# Minibinder replacements at the surface of a MarR family regulator

The target was a MarR family winged helix-turn-helix transcriptional regulator from Nocardioidaceae.

Target sequence: MSMPQIDRKPMIGLLGRALRGMRADMLREAHRRGYTFIRQAHNDVFATLPLSGARASDMATRAGITRQSMGEVVRELVDLDLLEMQPDPTDGRAKIVTFTEHGREFTRGGLQHILDVEERFVREFGREDYETARRVLEGMVRILEEDAEEATADDGD

Starting binder: DEEVKKALEKVKEEFKKEFEEKKKELKKKFSDEELEKAKEKILKTLDDAYSIPAFQEGSTLKEMVKDARKYAAKQLEKLLKKAQ

In silico complex, binder last:
């Protein structure tokens, strides 16, 4: 078997670099907005916490970090009044993490910034090209998620 | 996205119906003004289901809708417990 010809970097590397760049840009914007204690590690919470709340242990599993690490990140955000905790009514030893009103304001500002950055890309590349790229990425996500669902179903039988 | 907006509006309409169905019980403790304020705050907060990073980074539309419904149900349950 001969080595494949690689004319340019595989797409997976570009996706990784773009995501890291966007996350760094989001962090810089959060600091500009006055949220100066926000760190990259806090993304483990934001990426895993739904509007209705979640247990920190479930968030840790979804983020792929330890429960201790998630607990530390959650406590930092509670101290910043972006999150709050309350007892789980179904299990008195567990705590449910939820956004405060201040935390929801933070997420609204984050989304607005994302949309502003996207408009900048549309101006740079043109709407037609940007929408084509969006359709391709959406298709990739659909296919990969369907593959994962099929793998889980096969394991169950 | 128009599909997301339609889904959230459907959740809001479902919540409005449930809220209205429980209004007699809620009025045992809350005034009309208090109930209207609480309803509007919950409706406004439901829009935040779209803006949270968990949806933007991973959750499907179906999961976001389920989450928004769960939030609304929890808020109504809290109000009903206070009215008892």
């Amino acid at each position: 078997m001969s080595m494949p010809q690689i004319d340019r970097k595989p797409m997976i590397g570009l996706l990784g670099r773009a995501l890291r760049g966007m996350r760094a840009d989001m962090l810089r914007e959060a600091h500009r907005r006055g949220y100066t204690f926000i760190r990259q590690a806090h993304n483990d919470v934001f990426a895993t916490l739904p509007l209705s709340g979640a247990r920190a242990s479930d968030m840790a599993t979804r983020a792929g970090i330890t429960r201790q690490s998630m607990g530390e990140v959650v406590r930092e955000l509670v101290d910043l009044d972006l999150l709050e905790m309350q007892p789980d009514p179904t299990d008195g030893r567990a705590k449910i993490v939820t956004f405060t009103e201040h935390g929801r304001e933070f997420t609204r500002g984050g989304l607005q910034h994302i949309l502003d950055v996207e408009e900048r890309f549309v101006r740079e590349f043109g709407r037609e090209d940007y929408e084509t790229a969006r359709r391709v990425l959406e298709g990739m996500v659909r296919i990969l998620e369907e593959d994962a669902e099929e793998a889980t179903a096969d394991d169950g039988d | 996205d128009e599909e997301v907006k339609k889904a959230l509006e459907k959740v809001k309409e479902e919540f409005k119906k449930e809220f209205e169905e429980k209004k007699k019980e809620l009025k045992k403790k809350f005034s009309d003004e208090e109930l209207e304020k609480a309803k509007e705050k919950i409706l406004k907060t439901l829009d935040d289901a779209y803006s949270i990073p968990a949806f933007q980074e991973g959750s499907t539309l179906k999961e976001m809708v389920k989450d928004a419904r769960k939030y609304a149900a929890k808020q109504l349950e809290k109000l009903l417990k206070k009215a008892q």

All structures and binding effects described here were predicted by computation, and none was measured.

## The end of binder helix 2 and the adjoining loop

The first candidate carried p.Ser51Lys, p.Ala54Asp and p.Glu57Ser, and its predicted binding was much weaker than that of the starting design, the initial baseline. Ser51 had rested against target Arg108 and Leu111, Ala54 had shared a backbone hydrogen bond with target Phe46, and Glu57 had paired with target Arg23. No reliable binding arrangement emerged, so the cause remained unclear.

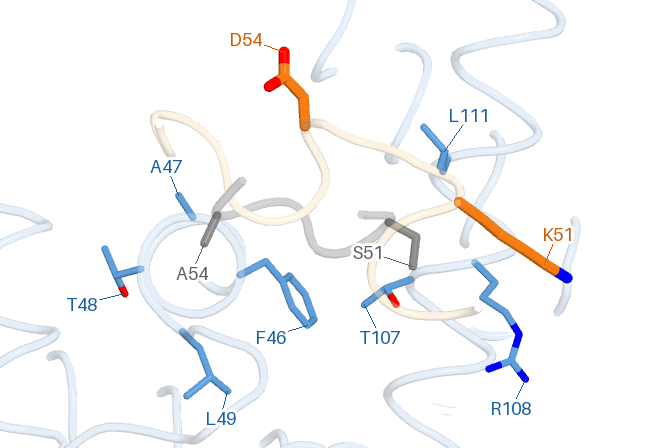
Replacements p.Ser51Lys and p.Ala54Asp are overlaid on the earlier pose near target Phe46, Arg108 and Leu111, with old side chains gray, new ones orange and target residues blue. Here and below, any dashes link polar atoms that lie close in one sampled model; the description keeps to bonds found in a majority of the models.

Combining p.Pro53Met, p.Ala54Asp and p.Gln56Arg also cut predicted affinity sharply. Pro53 had sat against target Phe46 and Thr107, and Gln56 against target Leu111, but the new side chains could not be placed confidently. Asp54, shared with the previous candidate, may have put a carboxylate unfavorably close to the target backbone.

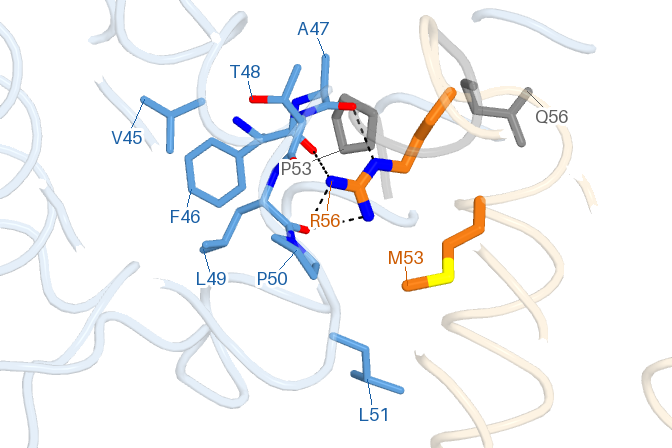
Replacements p.Gln56Arg and p.Pro53Met appear beside target Val45 through Leu51.

With p.Leu46Phe, p.Ala54Pro and p.Glu57Asp, predicted binding was again far weaker. Binder Leu46 had only grazed target Leu51, and the new complex was too uncertain to interpret. Proline lacks an amide hydrogen, which could have disrupted the backbone bond to target Phe46.

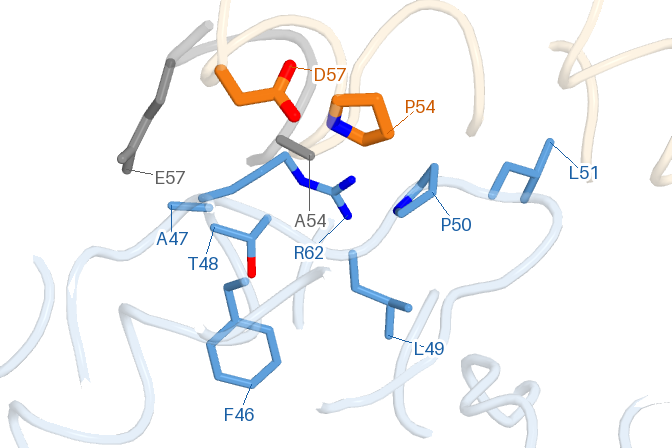
Replacements p.Ala54Pro and p.Glu57Asp are shown with target Phe46 through Leu51 and Arg62.

The set p.Thr45Leu, p.Ser51Val and p.Lys78Thr was predicted to weaken binding greatly. Leu45 only brushed target Arg104, where threonine had packed, and Thr78 lost a marginal contact with target Gln86. Val51 added target Thr107 to its neighbors, but binder Pro53 and Ala54 let go of target Phe46. New contacts from binder Phe55 and Gln56 apparently did not compensate.

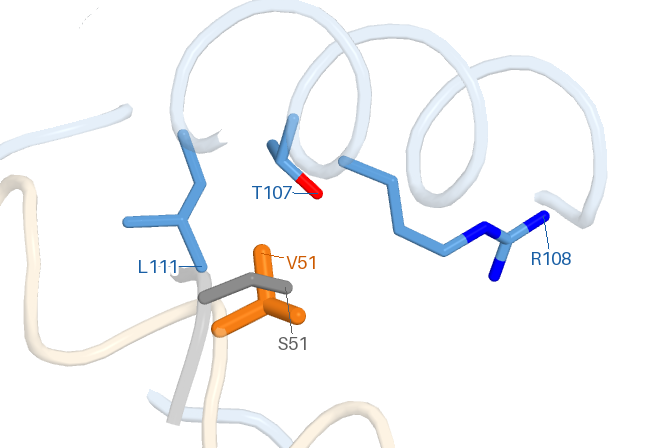
Replacement p.Ser51Val faces target Thr107, Arg108 and Leu111.

## Binder helices 2 and 3 around target Leu51 and Arg108

Predicted affinity was essentially unchanged by p.Tyr50Lys, p.Glu57Leu and p.Tyr71Glu, which were not kept. Lys50 retained little of tyrosine's contact with target Leu111, while Leu57 traded the salt bridge to target Arg23 for packing against target Ala47. Glu71 still lay against target Leu51 and Ser52. Neither tyrosine nor that salt bridge seemed indispensable.

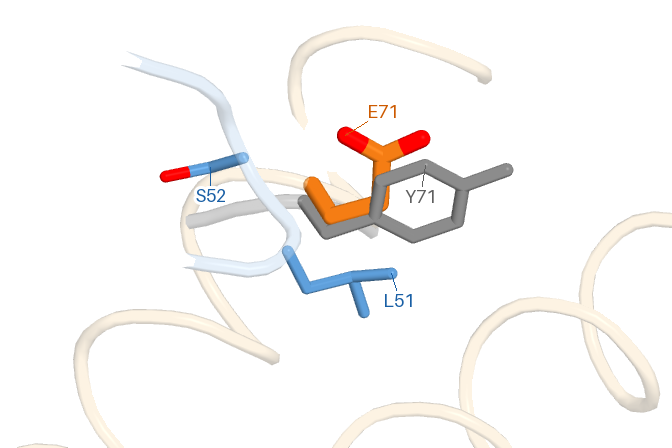
Replacement p.Tyr71Glu sits beside target Leu51 and Ser52.

A candidate with p.Asp48Glu, p.Ile52Val and p.Glu57Gln showed a large decrease in predicted affinity. Asp48 had formed salt bridges with target Arg104 and Arg108, whereas the longer glutamate held only Arg108. Ile52 had nestled among target Pro50, Leu51 and Phe99, whereas the smaller valine reached only Leu51. Gln57 gave up the pairing with target Arg23, and the binder shifted. Even conservative chemistry appeared to disturb the fit.

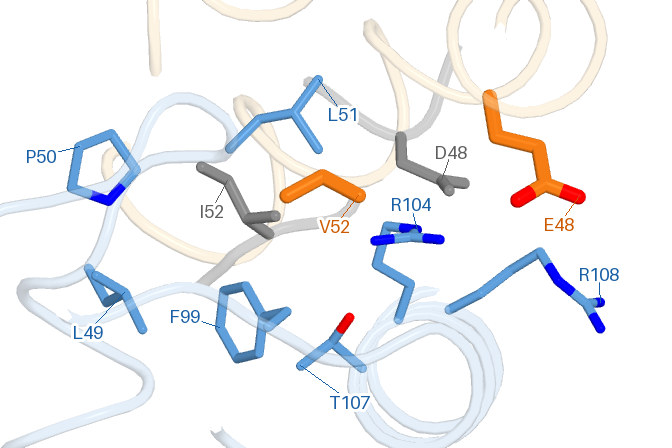
Replacements p.Ile52Val and p.Asp48Glu are drawn with target Pro50, Leu51, Phe99, Arg104 and Arg108.

Introducing p.Asp48Asn, p.Gln56Arg and p.Asp67Glu made predicted binding much weaker. Asp67, on helix 3, had hydrogen-bonded to the backbone of target Leu51 and Ser52 and to the serine side chain. No dependable pose resulted, though lengthening this residue and removing the charge facing the target arginines were both plausible causes.

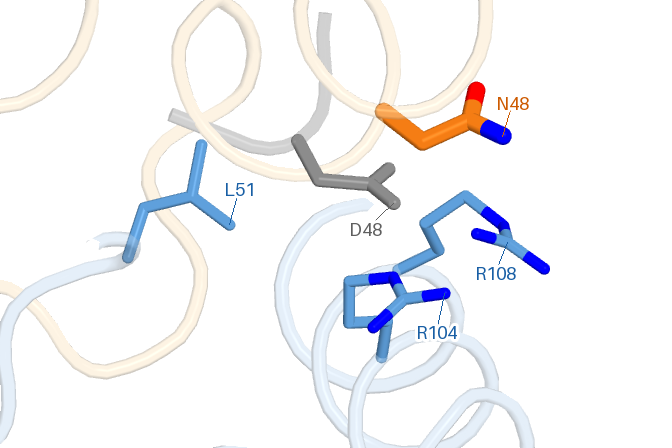
Replacement p.Asp48Asn is overlaid on the earlier pose near target Leu51, Arg104 and Arg108.

Next, p.Asp48Tyr, p.Gln56Met and p.Lys70Ala were predicted to weaken binding. Tyr48 lay along target Arg104 and Arg108 and hydrogen-bonded to target Glu105, but the salt bridges were gone. Met56 gained target Ile114, while Ala70 scarcely reached target Ser52, which lysine had covered. The added packing may have been a poor exchange for charge pairing.

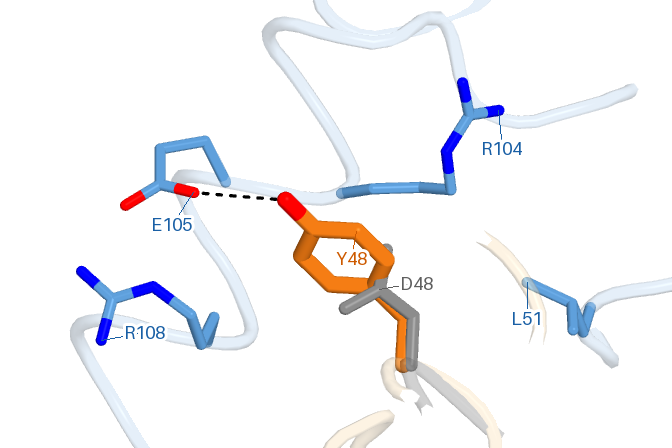
Replacement p.Asp48Tyr appears with target Arg104, Glu105 and Arg108.

## Binder helix 3 and the target loops at Ser52 and Pro89

With p.Ser51Thr, p.Tyr71Phe and p.Glu77Leu, predicted affinity increased, and this candidate became the baseline. Thr51 kept contact with target Leu111 but not Arg108, and Phe71 preserved the packing against target Leu51 and Ser52. Where Glu77 had lacked a steady partner, Leu77 met target Pro89 and Thr90. Binder Lys74 joined it there and formed a salt bridge with target Asp88. Extending the interface onto this loop probably helped, although no replacement was tested alone.

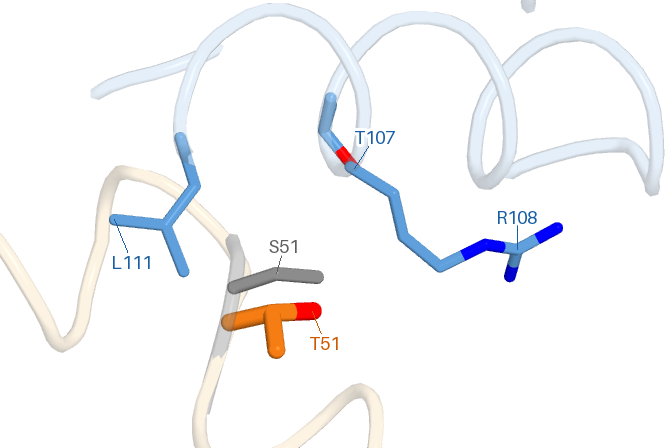
Replacement p.Ser51Thr is shown near target Thr107, Arg108 and Leu111.

On that baseline, p.Ala54Gly, p.Asp67Glu and p.Phe71His greatly weakened predicted binding. Gly54 lost the bond to target Phe46. Glu67 still bonded to the side chain of target Ser52, but no longer to the backbone there or at Leu51, suggesting that its carboxylate reached too far. His71 gained its own backbone bond to target Leu51 without rescuing the candidate.

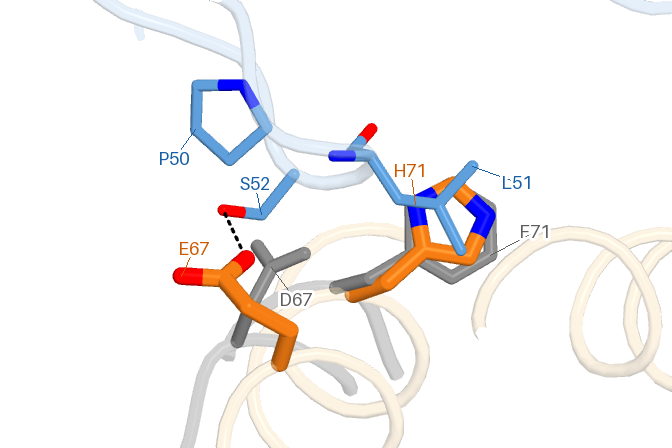
Replacements p.Asp67Glu and p.Phe71His face target Pro50, Leu51 and Ser52.

The combination of p.Glu3Lys, p.Pro53His and p.Lys74Asn was predicted to strengthen binding and was carried into the baseline. Position 3, on helix 1, had no steady target contact either way. His53 gave up proline's packing against target Phe46 and Thr107, Asn74 kept only target Pro89, and the backbone bond from binder Ala54 disappeared. Meanwhile, Tyr50 regained target Leu111 and Thr51 gained target Thr107 and Arg108. Helix 2 may have settled more favorably, but these contacts did not clearly explain the gain.

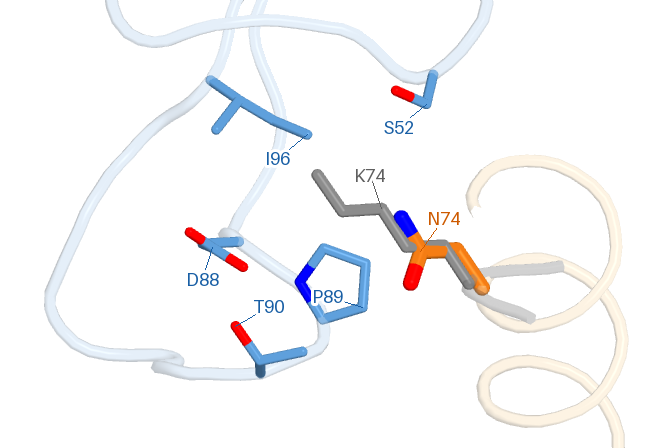
Replacement p.Lys74Asn is drawn with target Ser52, Asp88, Pro89 and Thr90.

## The target patch at Leu111 and the strand at Gln86

Against the updated baseline, p.Phe55Glu, p.Phe71Met and p.Lys78Ser decreased predicted affinity. Phe55 had occupied a largely nonpolar patch formed by target Met26, Thr107, Gly110, Leu111 and Ile114. Glutamate touched only Ile114 and bonded to the Leu111 backbone, likely a poor substitute for the ring. Met71 kept its predecessor's neighbors, while Ser78 lost the hydrogen bond to target Gln86.

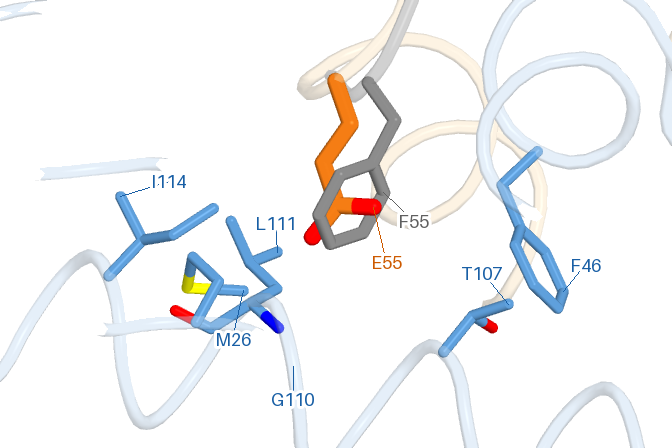
Replacement p.Phe55Glu appears among target Met26, Thr107, Gly110, Leu111 and Ile114.

Predicted binding stayed about the same with p.Lys22His, p.Thr51Ala and p.Lys78Tyr, so the baseline stood. Binder position 22 had no steady partner before or after. Ala51 touched target Thr107, Arg108 and Leu111 as threonine had, suggesting that the hydroxyl was dispensable. Tyr78 exchanged the bond to target Gln86 for one to the target's Pro87 backbone and leaned on neighboring Pro89.

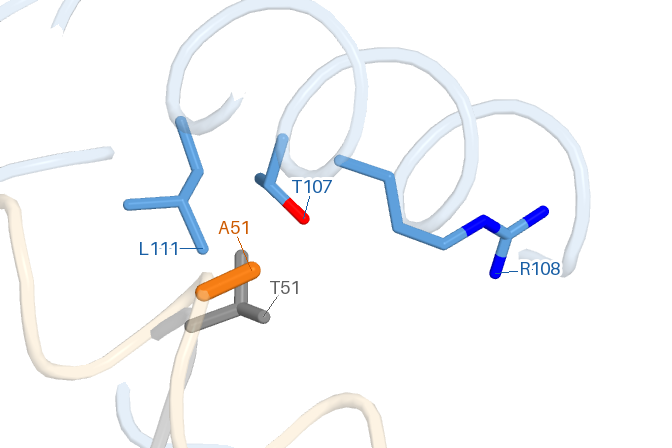
Replacement p.Thr51Ala sits beside target Thr107, Arg108 and Leu111.

## The target loop from Leu49 to Ser52

Together, p.His53Phe, p.Asp67Arg and p.Leu77Phe lowered predicted affinity steeply. His53 had only skimmed target Pro50, and Leu77 had rested on target Pro89. The new complex could not be modelled reliably, but a long, positive arginine seemed unlikely to reproduce the bonds from Asp67 to target Leu51 and Ser52.

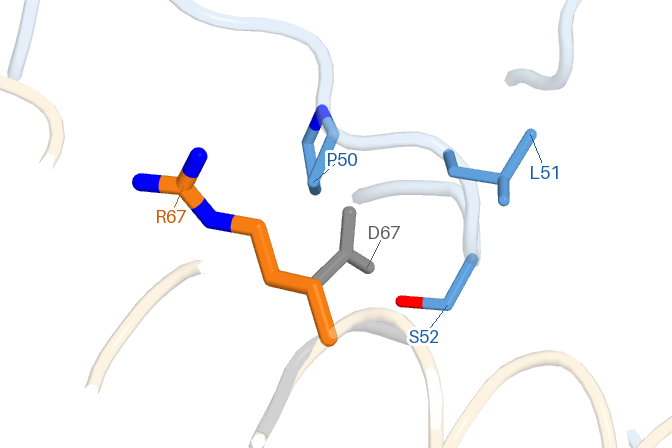
Replacement p.Asp67Arg is overlaid on the earlier pose near target Pro50, Leu51 and Ser52.

A candidate bearing p.Ala54Lys, p.Gln56His and p.Lys78Arg left predicted affinity roughly level and was not adopted. Lys54 touched target Leu111, as alanine now did. His56 preserved glutamine's contacts with target Ala47, Thr48 and the Leu49 backbone, and also reached Pro50. Arg78 kept the bond to target Gln86 while adding target Pro87 and Pro89, but binder Tyr50 lost its packing.

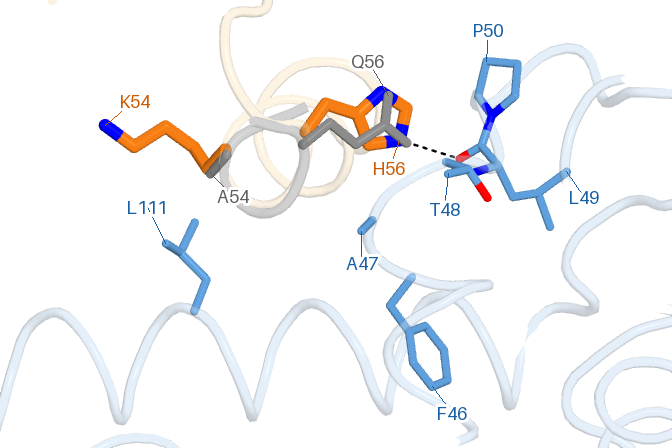
Replacements p.Gln56His and p.Ala54Lys appear with target Phe46 through Pro50 and Leu111.

Predicted binding was weaker with p.His53Val, p.Phe71Leu and p.Lys78Gln. Val53 had no steady partner, and Gln78 only grazed target Gln86, Pro87 and Pro89, losing lysine's hydrogen bond. Leu71 still met target Leu51 and Ser52, as phenylalanine had. The lost bond or the smaller side chain at position 71 may have contributed, but the contacts did not single out a cause.

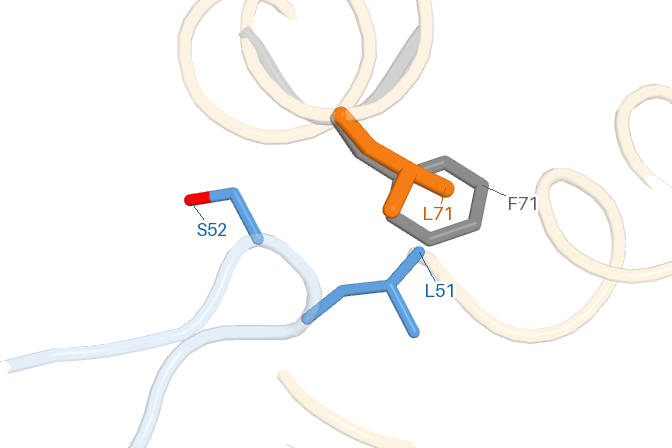
Replacement p.Phe71Leu faces target Leu51 and Ser52.

The set p.Asp67Glu, p.Phe71Met and p.Lys81Glu was predicted to weaken binding greatly. Glu67 again missed the backbone of target Leu51 and Ser52, although Met71 remained against both residues. Glu81 lost lysine's hydrogen bond to the backbone of target Pro89, and binder Leu77 also left that proline. Helix 3 appeared to have loosened from both target loops.

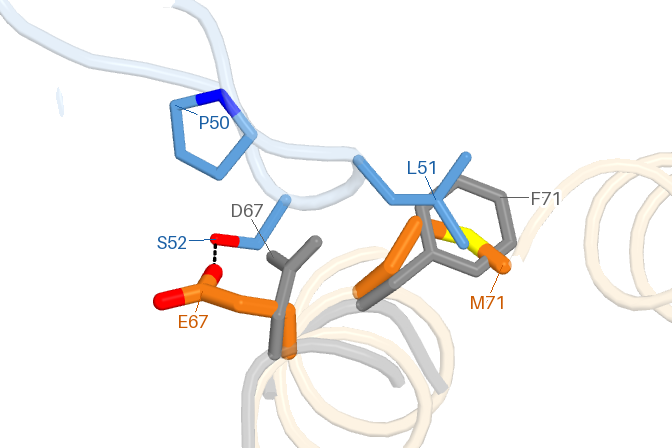
Replacements p.Asp67Glu and p.Phe71Met are drawn with target Pro50, Leu51 and Ser52.

## The interface as a whole

The best design carried p.Glu3Lys, p.Ser51Thr, p.Pro53His, p.Tyr71Phe, p.Lys74Asn and p.Glu77Leu. Its predicted binding was stronger than that of the starting binder, and its interface was modelled with confidence.

Final binder: DEKVKKALEKVKEEFKKEFEEKKKELKKKFSDEELEKAKEKILKTLDDAYTIHAFQEGSTLKEMVKDARKFAANQLLKLLKKAQ

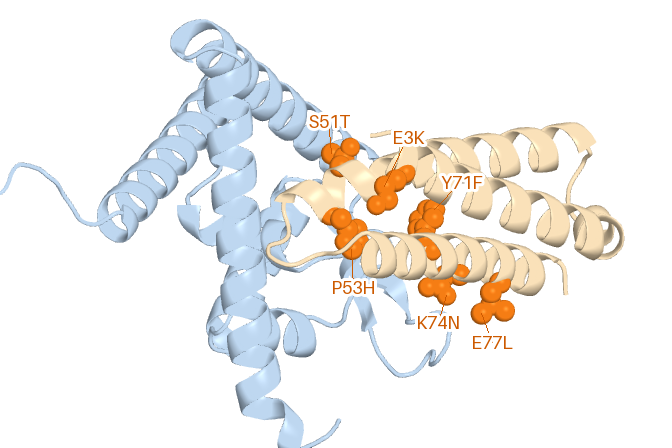
The whole final complex shows the target in pale blue and the binder in pale orange, with side chains that differ from the start as orange spheres.

Because replacements always came in groups, each position's preference remained an inference. The predictions favored two short carboxylates on the binder: Asp48 between target Arg104 and Arg108, and Asp67 against the backbone of target Leu51 and Ser52. They also favored nonpolar bulk, with Ile52 among target Pro50, Leu51 and Phe99, and Phe55 on the patch around target Leu111. Along helix 3, the favored arrangement put Phe71 against target Leu51, Leu77 and Lys81 at target Pro89, and a long hydrogen-bond donor at position 78 near target Gln86 or Pro87. Threonine or alanine suited binder position 51.

The predictions argued against lengthening either aspartate or removing its negative charge, shrinking Ile52, or placing an acidic side chain at binder position 54 or 55. Extra contacts elsewhere did not make up for disturbing these positions.